# Nanobody variants against Protein hir1

The target was Protein hir1 from Mirini, or possibly one domain of it. The site was mostly helical, with aromatic and aliphatic side chains lying between charged ones. All structures and binding effects here were predicted by computation, and none was measured in a lab.

Target sequence: MKALTVLLCLAGAVATVNTSSLSSVMASPTESEDPELTEQWSQHKDAIMLRLEENDADLKRQYQEQLEKVKSSSGIEKESAQKKADALKLEIQKSELVISRLKNV

Starting nanobody (VHH, 118 residues): EVQLVESGGGLVQPGGSLTLSCAASGFTVSDYIMAWYRQAPGKKRELVAGIFNNVKPYYMDSVKGRFTISRDNAKNSVYLQMNSLRAEDTAVYYCAADDGTGGVPEYWGQGTLVTVSS

Computed backbone of the complex, before any changes:
Amino acid sequence: MKALTVLLCLAGAVATVNTSSLSSVMASPTESEDPELTEQWSQHKDAIMLRLEENDADLKRQYQEQLEKVKSSSGIEKESAQKKADALKLEIQKSELVISRLKNV
Amino acid sequence: EVQLVESGGGLVQPGGSLTLSCAASGFTVSDYIMAWYRQAPGKKRELVAGIFNNVKPYYMDSVKGRFTISRDNAKNSVYLQMNSLRAEDTAVYYCAADDGTGGVPEYWGQGTLVTVSS
């Protein structure tokens, strides 16, 4: 539950604030009517998504490299490559859960 | 209850350094998009830096190479290391957080004042 919105308006407004600093209250935008703030935030989220997708693609590339080593190796080398592939598979799963969370917004 | 508490603001000379801290409670910082904003007197608030997960942090162009955002998950805190400070960096700095669902950050701190003056 997102419980607290810090908002201070001129007379007649209800404000729920931590009053340790007046400057923080005056500077908090309270509405989506600031198009520059909304645009900056949207650009930031787009940049995050691009970087998440780039990282995910790199993890998948590394994973395929280890799978090829498993096919072309034997003994200890094959076992080592398999362990690395397993670790990468888990990292890919975590990466894709994060990407899915941001896309559901 | 969610709280973001900034600290570390102060008066510093041009070329100096300062570290801002943001202690979060009520949520886990590694699960949220964390950001620093600033607002100079008479100006609109602007996004300075952002951090999320293990991706490369975001920086506005004018602070790249001078500012570094970081996160300490054990302390549930985010930091802004500010180096090579300039007069135009004078502003109230705000910590902000969102889980990715808002058009603007949902949670904001009270702000901490940074003054760069000779």

Numbering is sequential along each chain, not an antibody scheme. At the start, binder Ile33, Tyr37, Asp98 and Pro105 surrounded target Trp41, while CDR2 lay against target His44, Ile48, Arg51 and Leu52. Each variant was made from the best design so far, the parent, and compared with it.

## G50A

This edit added a methyl group to CDR2 Gly50, which only grazed target His44. The variant came out behind in the prediction. It had no reliable binding pose, perhaps because there was little room for a side chain.

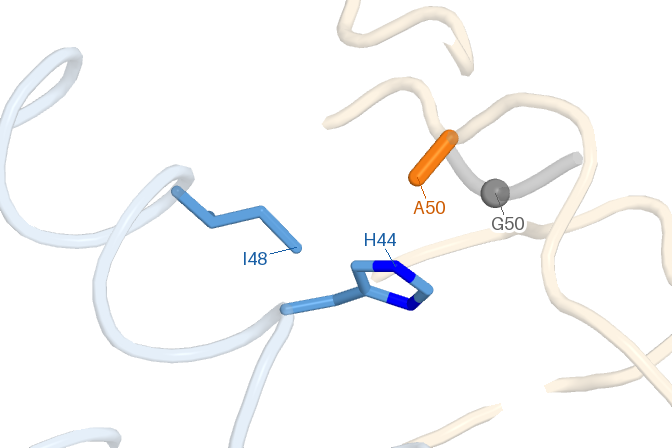
G50A beside target His44 and Ile48, with the old side chain gray, the new one orange and target residues blue. Dashes in these pictures mark polar contacts in a single prediction; the text counts only contacts that most of the models share.

## G103Q

CDR3 Gly103, in light contact with target Thr38 and Trp41, became glutamine. The modelled interface improved, and this variant became the parent. Gln103 touched the same pair just as lightly, while binder Val55 gained target Ile48 and binder Asn53 lost target Val98. Replacing a flexible glycine may have steadied the loop.

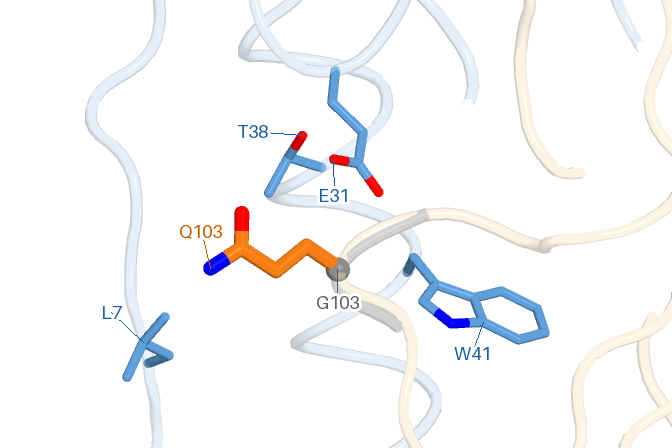
G103Q near target Glu31, Thr38 and Trp41, with the old binder laid onto the new pose.

## V55Y

Tyrosine replaced CDR2 Val55, which rested against target Ile48, Arg51 and Leu52. The result was inferior by the score. In a shifted pose, the tyrosine traded Ile48 for target Asn55, and binder Leu47 lost its packing against target Gln40. The ring was probably too bulky to sit as valine had.

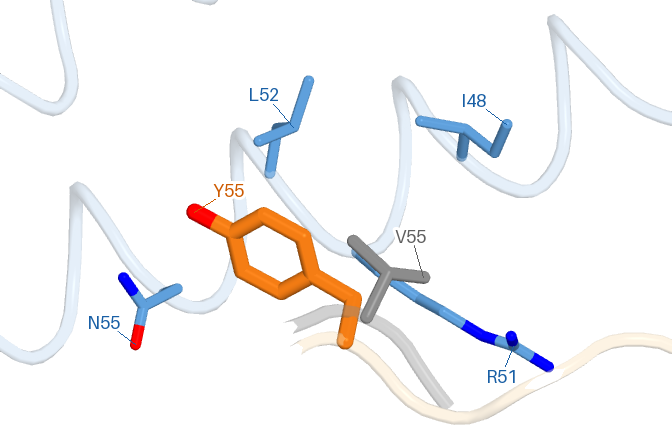
V55Y with target Ile48, Arg51, Leu52 and Asn55.

## Y107A

CDR3 Tyr107, which had no consistent target contact in the parent, was cut back to alanine. This was predicted to be damaging. Alanine made no steady contact either, and binder Phe52 gained target Leu52, so the contacts did not explain the loss.

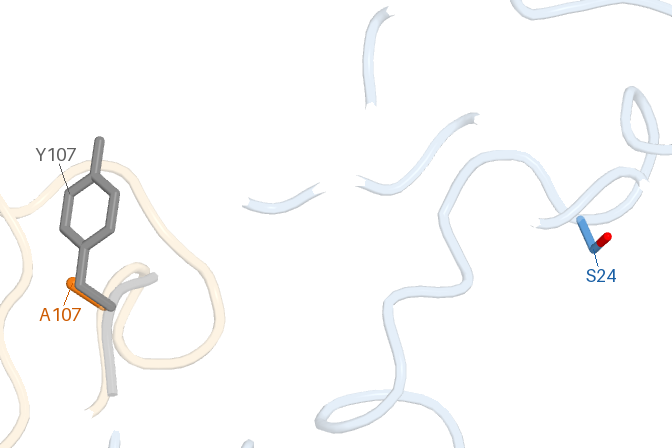
Y107A with target Ser24.

## Q103K

Lysine brought a positive charge to CDR3 position 103, where glutamine brushed target Thr38 and Trp41. The variant came out about level, and the parent stayed. The pose moved, lysine also skimmed target Glu31, and CDR2 exchanged a contact with target Ile48 for one with Leu52. Such glancing contact apparently made the charge unimportant.

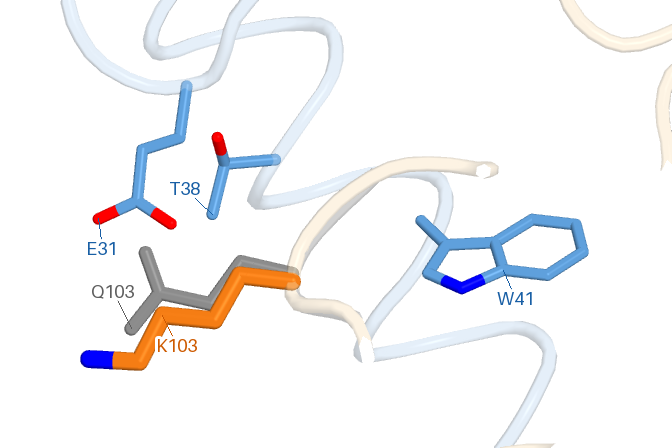
Q103K near target Glu31, Thr38 and Trp41, with the old binder laid onto the new pose.

## A35K

CDR1 Ala35, which sat against target Trp41, became lysine. The modelled interface deteriorated sharply, and no dependable pose remained. A long, charged side chain probably could not fit beside the indole ring.

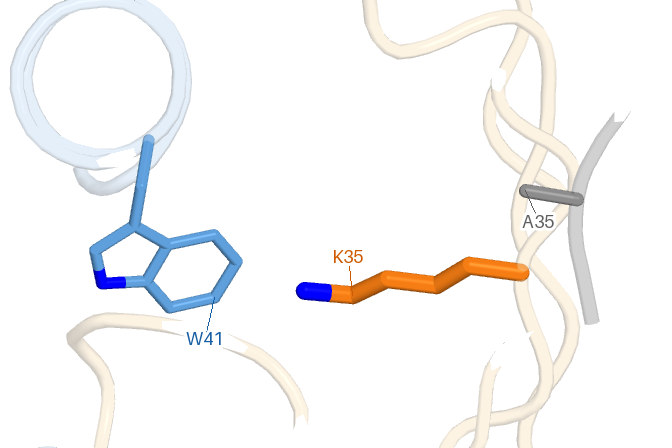
A35K with target Trp41.

## G100R

Arginine replaced CDR3 Gly100, whose backbone hydrogen-bonded to target Lys45. This variant fell far behind in the prediction and could not be placed with confidence. The loop may have needed glycine's backbone freedom, or simply lacked space for arginine.

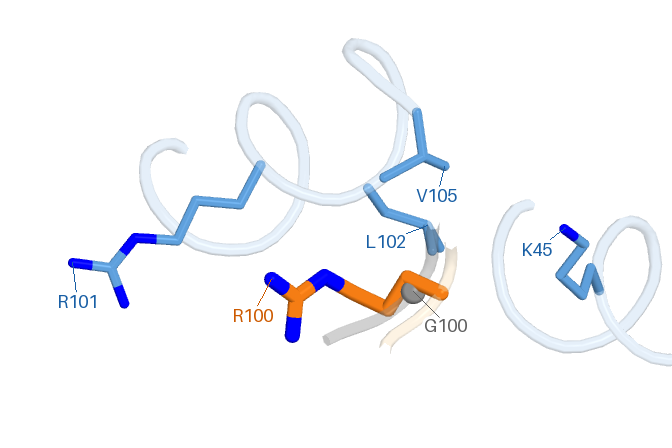
G100R with target Lys45, Arg101, Leu102 and Val105.

## I33A

CDR1 Ile33, packed against target Trp41, Lys45 and Ile48, was shortened to alanine. The edit was predicted to be severely damaging. No trustworthy pose emerged, which suggested that isoleucine supplied essential hydrophobic bulk across these turns of the helix.

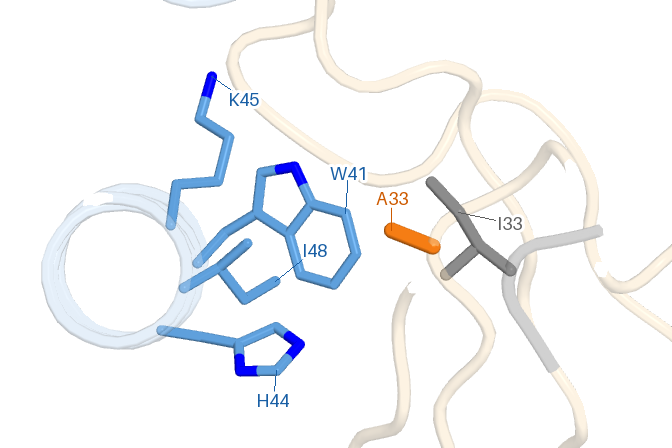
I33A with target Trp41, His44, Lys45 and Ile48.

## V104R

CDR3 Val104, lying on target Leu37 and Thr38, became arginine. The edit was predicted to be tolerated, with no real gain, so valine stayed. In an altered pose, arginine packed against target Glu33 and Leu37 and hydrogen-bonded to Thr38 and the Asp34 backbone. Binder Ile33 lost target Lys45, so gains and losses may have cancelled.

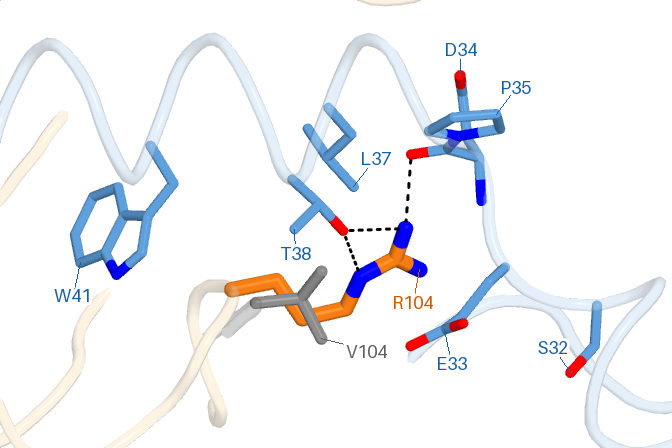
V104R with target Glu33, Asp34, Leu37, Thr38 and their neighbours.

## Y58L

Leucine replaced CDR2 Tyr58, which leaned on target His44. The variant was superior by the score and became the parent. The pose shifted, with Leu58 reaching target Ala47 and Arg51 as well as His44. Binder Phe52 gained target Leu52, while binder Val55 lost target Ile48. The smaller, branched side chain likely fitted the helix more closely.

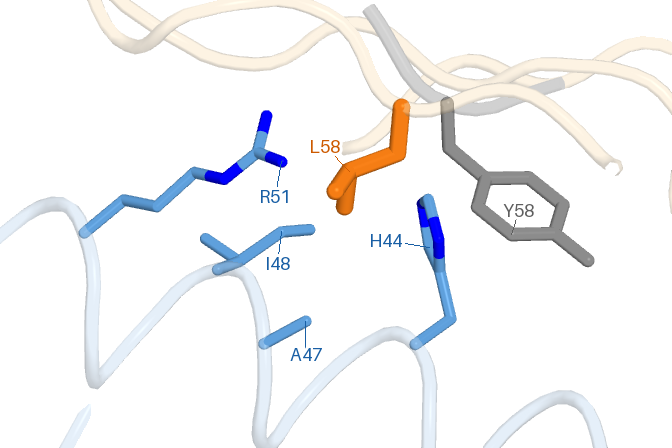
Y58L with target His44, Ala47, Ile48 and Arg51.

## P105L

CDR3 Pro105, set against target Trp41, became leucine. By the score this was far inferior, and the pose became uncertain. Proline's ring probably both shaped the loop and offered the tryptophan a compact surface.

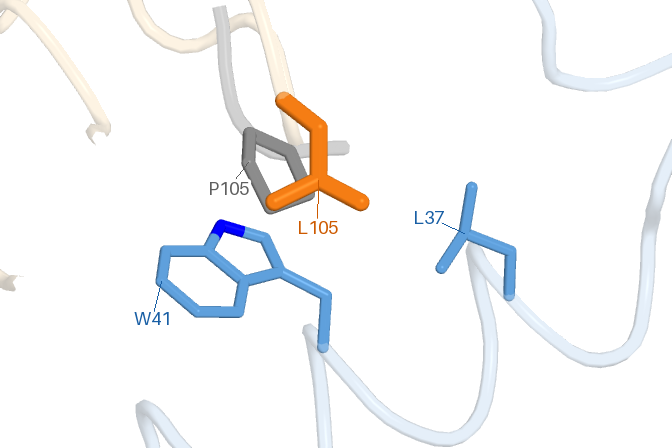
P105L near target Leu37 and Trp41, with the variant laid onto the earlier design's pose.

## V104L

Leucine lengthened the side chain of CDR3 Val104, which contacted target Leu37 and Thr38. The modelled interface deteriorated. Leucine kept both partners and added target Thr30 and Glu31, so the contacts offered no explanation. Nor did size alone, since arginine had been tolerated in an earlier parent.

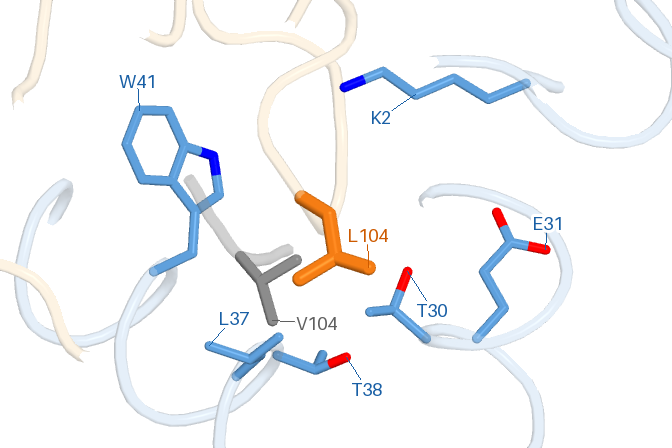
V104L with target Thr30, Glu31, Leu37, Thr38 and nearby residues.

## F52V

CDR2 Phe52, touching target Ile48, Leu52 and Val98, was reduced to valine. This came out ahead in the prediction and was carried forward. Valine kept Ile48 and Val98. Binder Asn53 gained a hydrogen bond to the target Lys94 backbone, binder Asn54 gained one to target Glu91, and binder Ala35 met target Trp41 again. Binder Ile33 and Gly100 lost target Lys45, and binder Thr101 lost target Val105. Removing the ring may have let CDR2 approach the target's C-terminal helix.

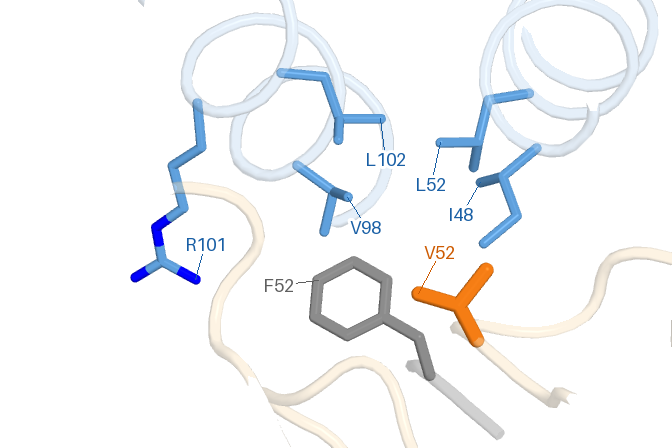
F52V with target Ile48, Leu52, Val98, Arg101 and Leu102.

## K56R

Arginine replaced CDR2 Lys56, which lay against target Arg51 and hydrogen-bonded to it through the backbone. The prediction was essentially unchanged, and lysine stayed. Arginine kept both contacts, although its charge sat near that of Arg51. The backbone bond probably mattered more than the choice of basic side chain.

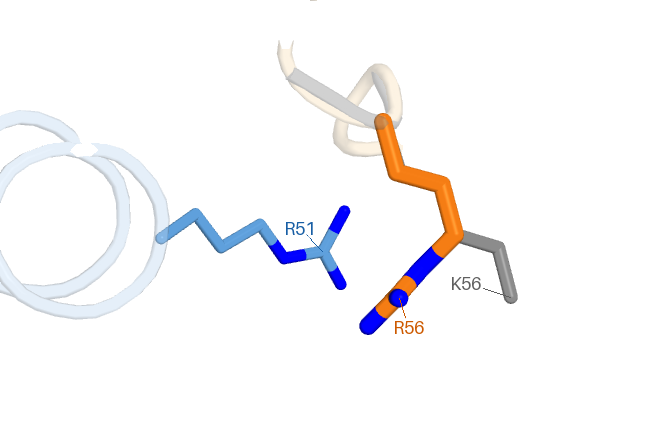
K56R near target Arg51, with the old binder laid onto the new pose.

## P57G

CDR2 Pro57, another backbone hydrogen-bond partner of target Arg51, became glycine. The variant came out behind in the prediction. That bond survived, but binder Lys56 stopped packing against Arg51 and binder Tyr37 lost target Trp41. Binder Val52 and Gly100 picked up target Leu52 and Lys45, respectively. A looser loop was the likely cost.

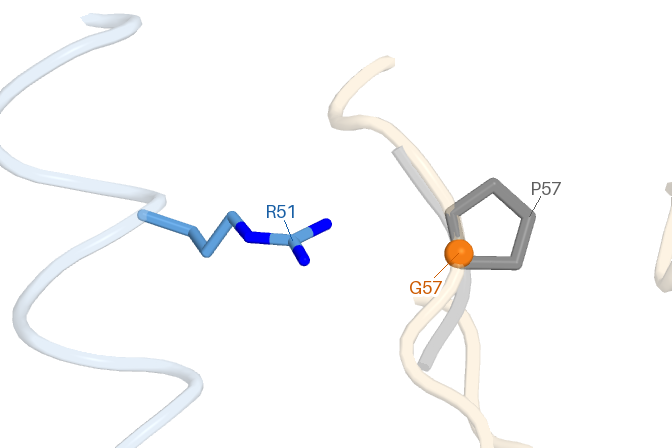
P57G with target Arg51.

## Q103T

Threonine replaced CDR3 Gln103, still at the fringe of target Thr38 and Trp41. The two designs were about equal by the score, so glutamine remained. Threonine made the same faint contacts, and binder Gly100 regained its bond to target Lys45. With three residues performing alike here, the earlier benefit probably came from replacing glycine.

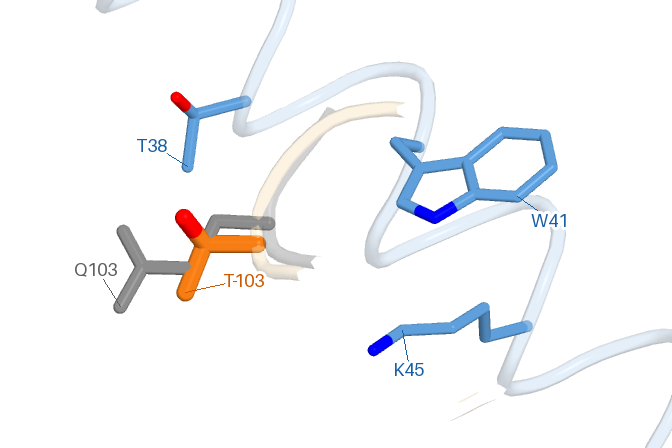
Q103T with target Thr38, Trp41 and Lys45.

## N53R

CDR2 Asn53, which touched target Leu52 and hydrogen-bonded to the target Lys94 backbone, became arginine. The edit was predicted to be advantageous and was kept. Arginine gave up that bond but lay along target Leu52, Lys94, Ser95 and Val98 and formed a salt bridge with Glu91. Its long stem and charged tip seemed to suit a nonpolar patch bordered by an acid.

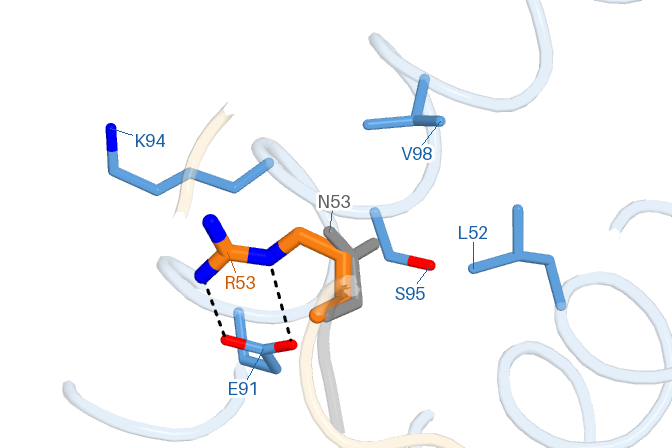
N53R near target Leu52, Glu91, Lys94, Ser95 and Val98, with the old binder laid onto the new pose.

## F52V/N53R/Y58L/G103Q

The best design carried these four edits and came out far ahead of the start in the prediction, with a confidently modelled interface.

Final sequence: EVQLVESGGGLVQPGGSLTLSCAASGFTVSDYIMAWYRQAPGKKRELVAGIVRNVKPLYMDSVKGRFTISRDNAKNSVYLQMNSLRAEDTAVYYCAADDGTGQVPEYWGQGTLVTVSS

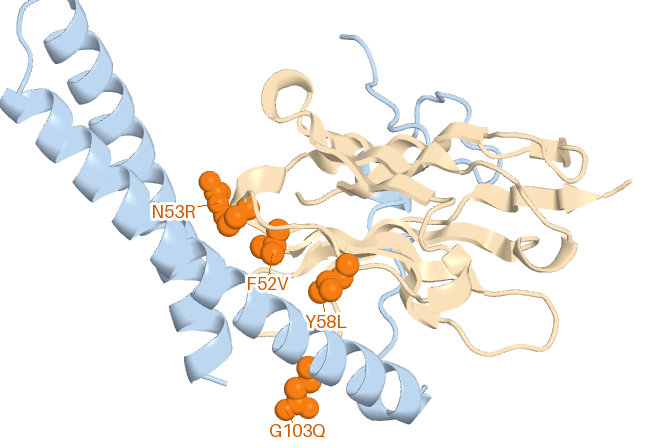
The final complex, with the target pale blue, the binder pale orange and side chains that differ from the start as orange spheres.

## What this target wants from a binder

The predictions favored a snug, largely nonpolar surround for target Trp41, built from binder Ile33, Ala35 and Pro105, with Tyr37 and Asp98 also in contact but untested. The largest predicted losses came from trimming Ile33, putting lysine at 35, or replacing Pro105 with leucine or Gly100 with arginine.

Along target His44 to Leu52, they favored aliphatic side chains over aromatic rings: valine at binder positions 52 and 55 and leucine at 58. Binder Pro57 was preferred to glycine, and either lysine or arginine served at 56, with both backbones bonding to target Arg51. Arginine at binder position 53 reached the C-terminal helix and paired with target Glu91.

In CDR3, the predictions favored glutamine over glycine at 103, with lysine and threonine about as good. Position 104 accepted valine or arginine but fared worse with leucine, despite its added contacts. Tyr107 was worth keeping even without a steady target partner, so contacts alone were an incomplete guide to predicted binding.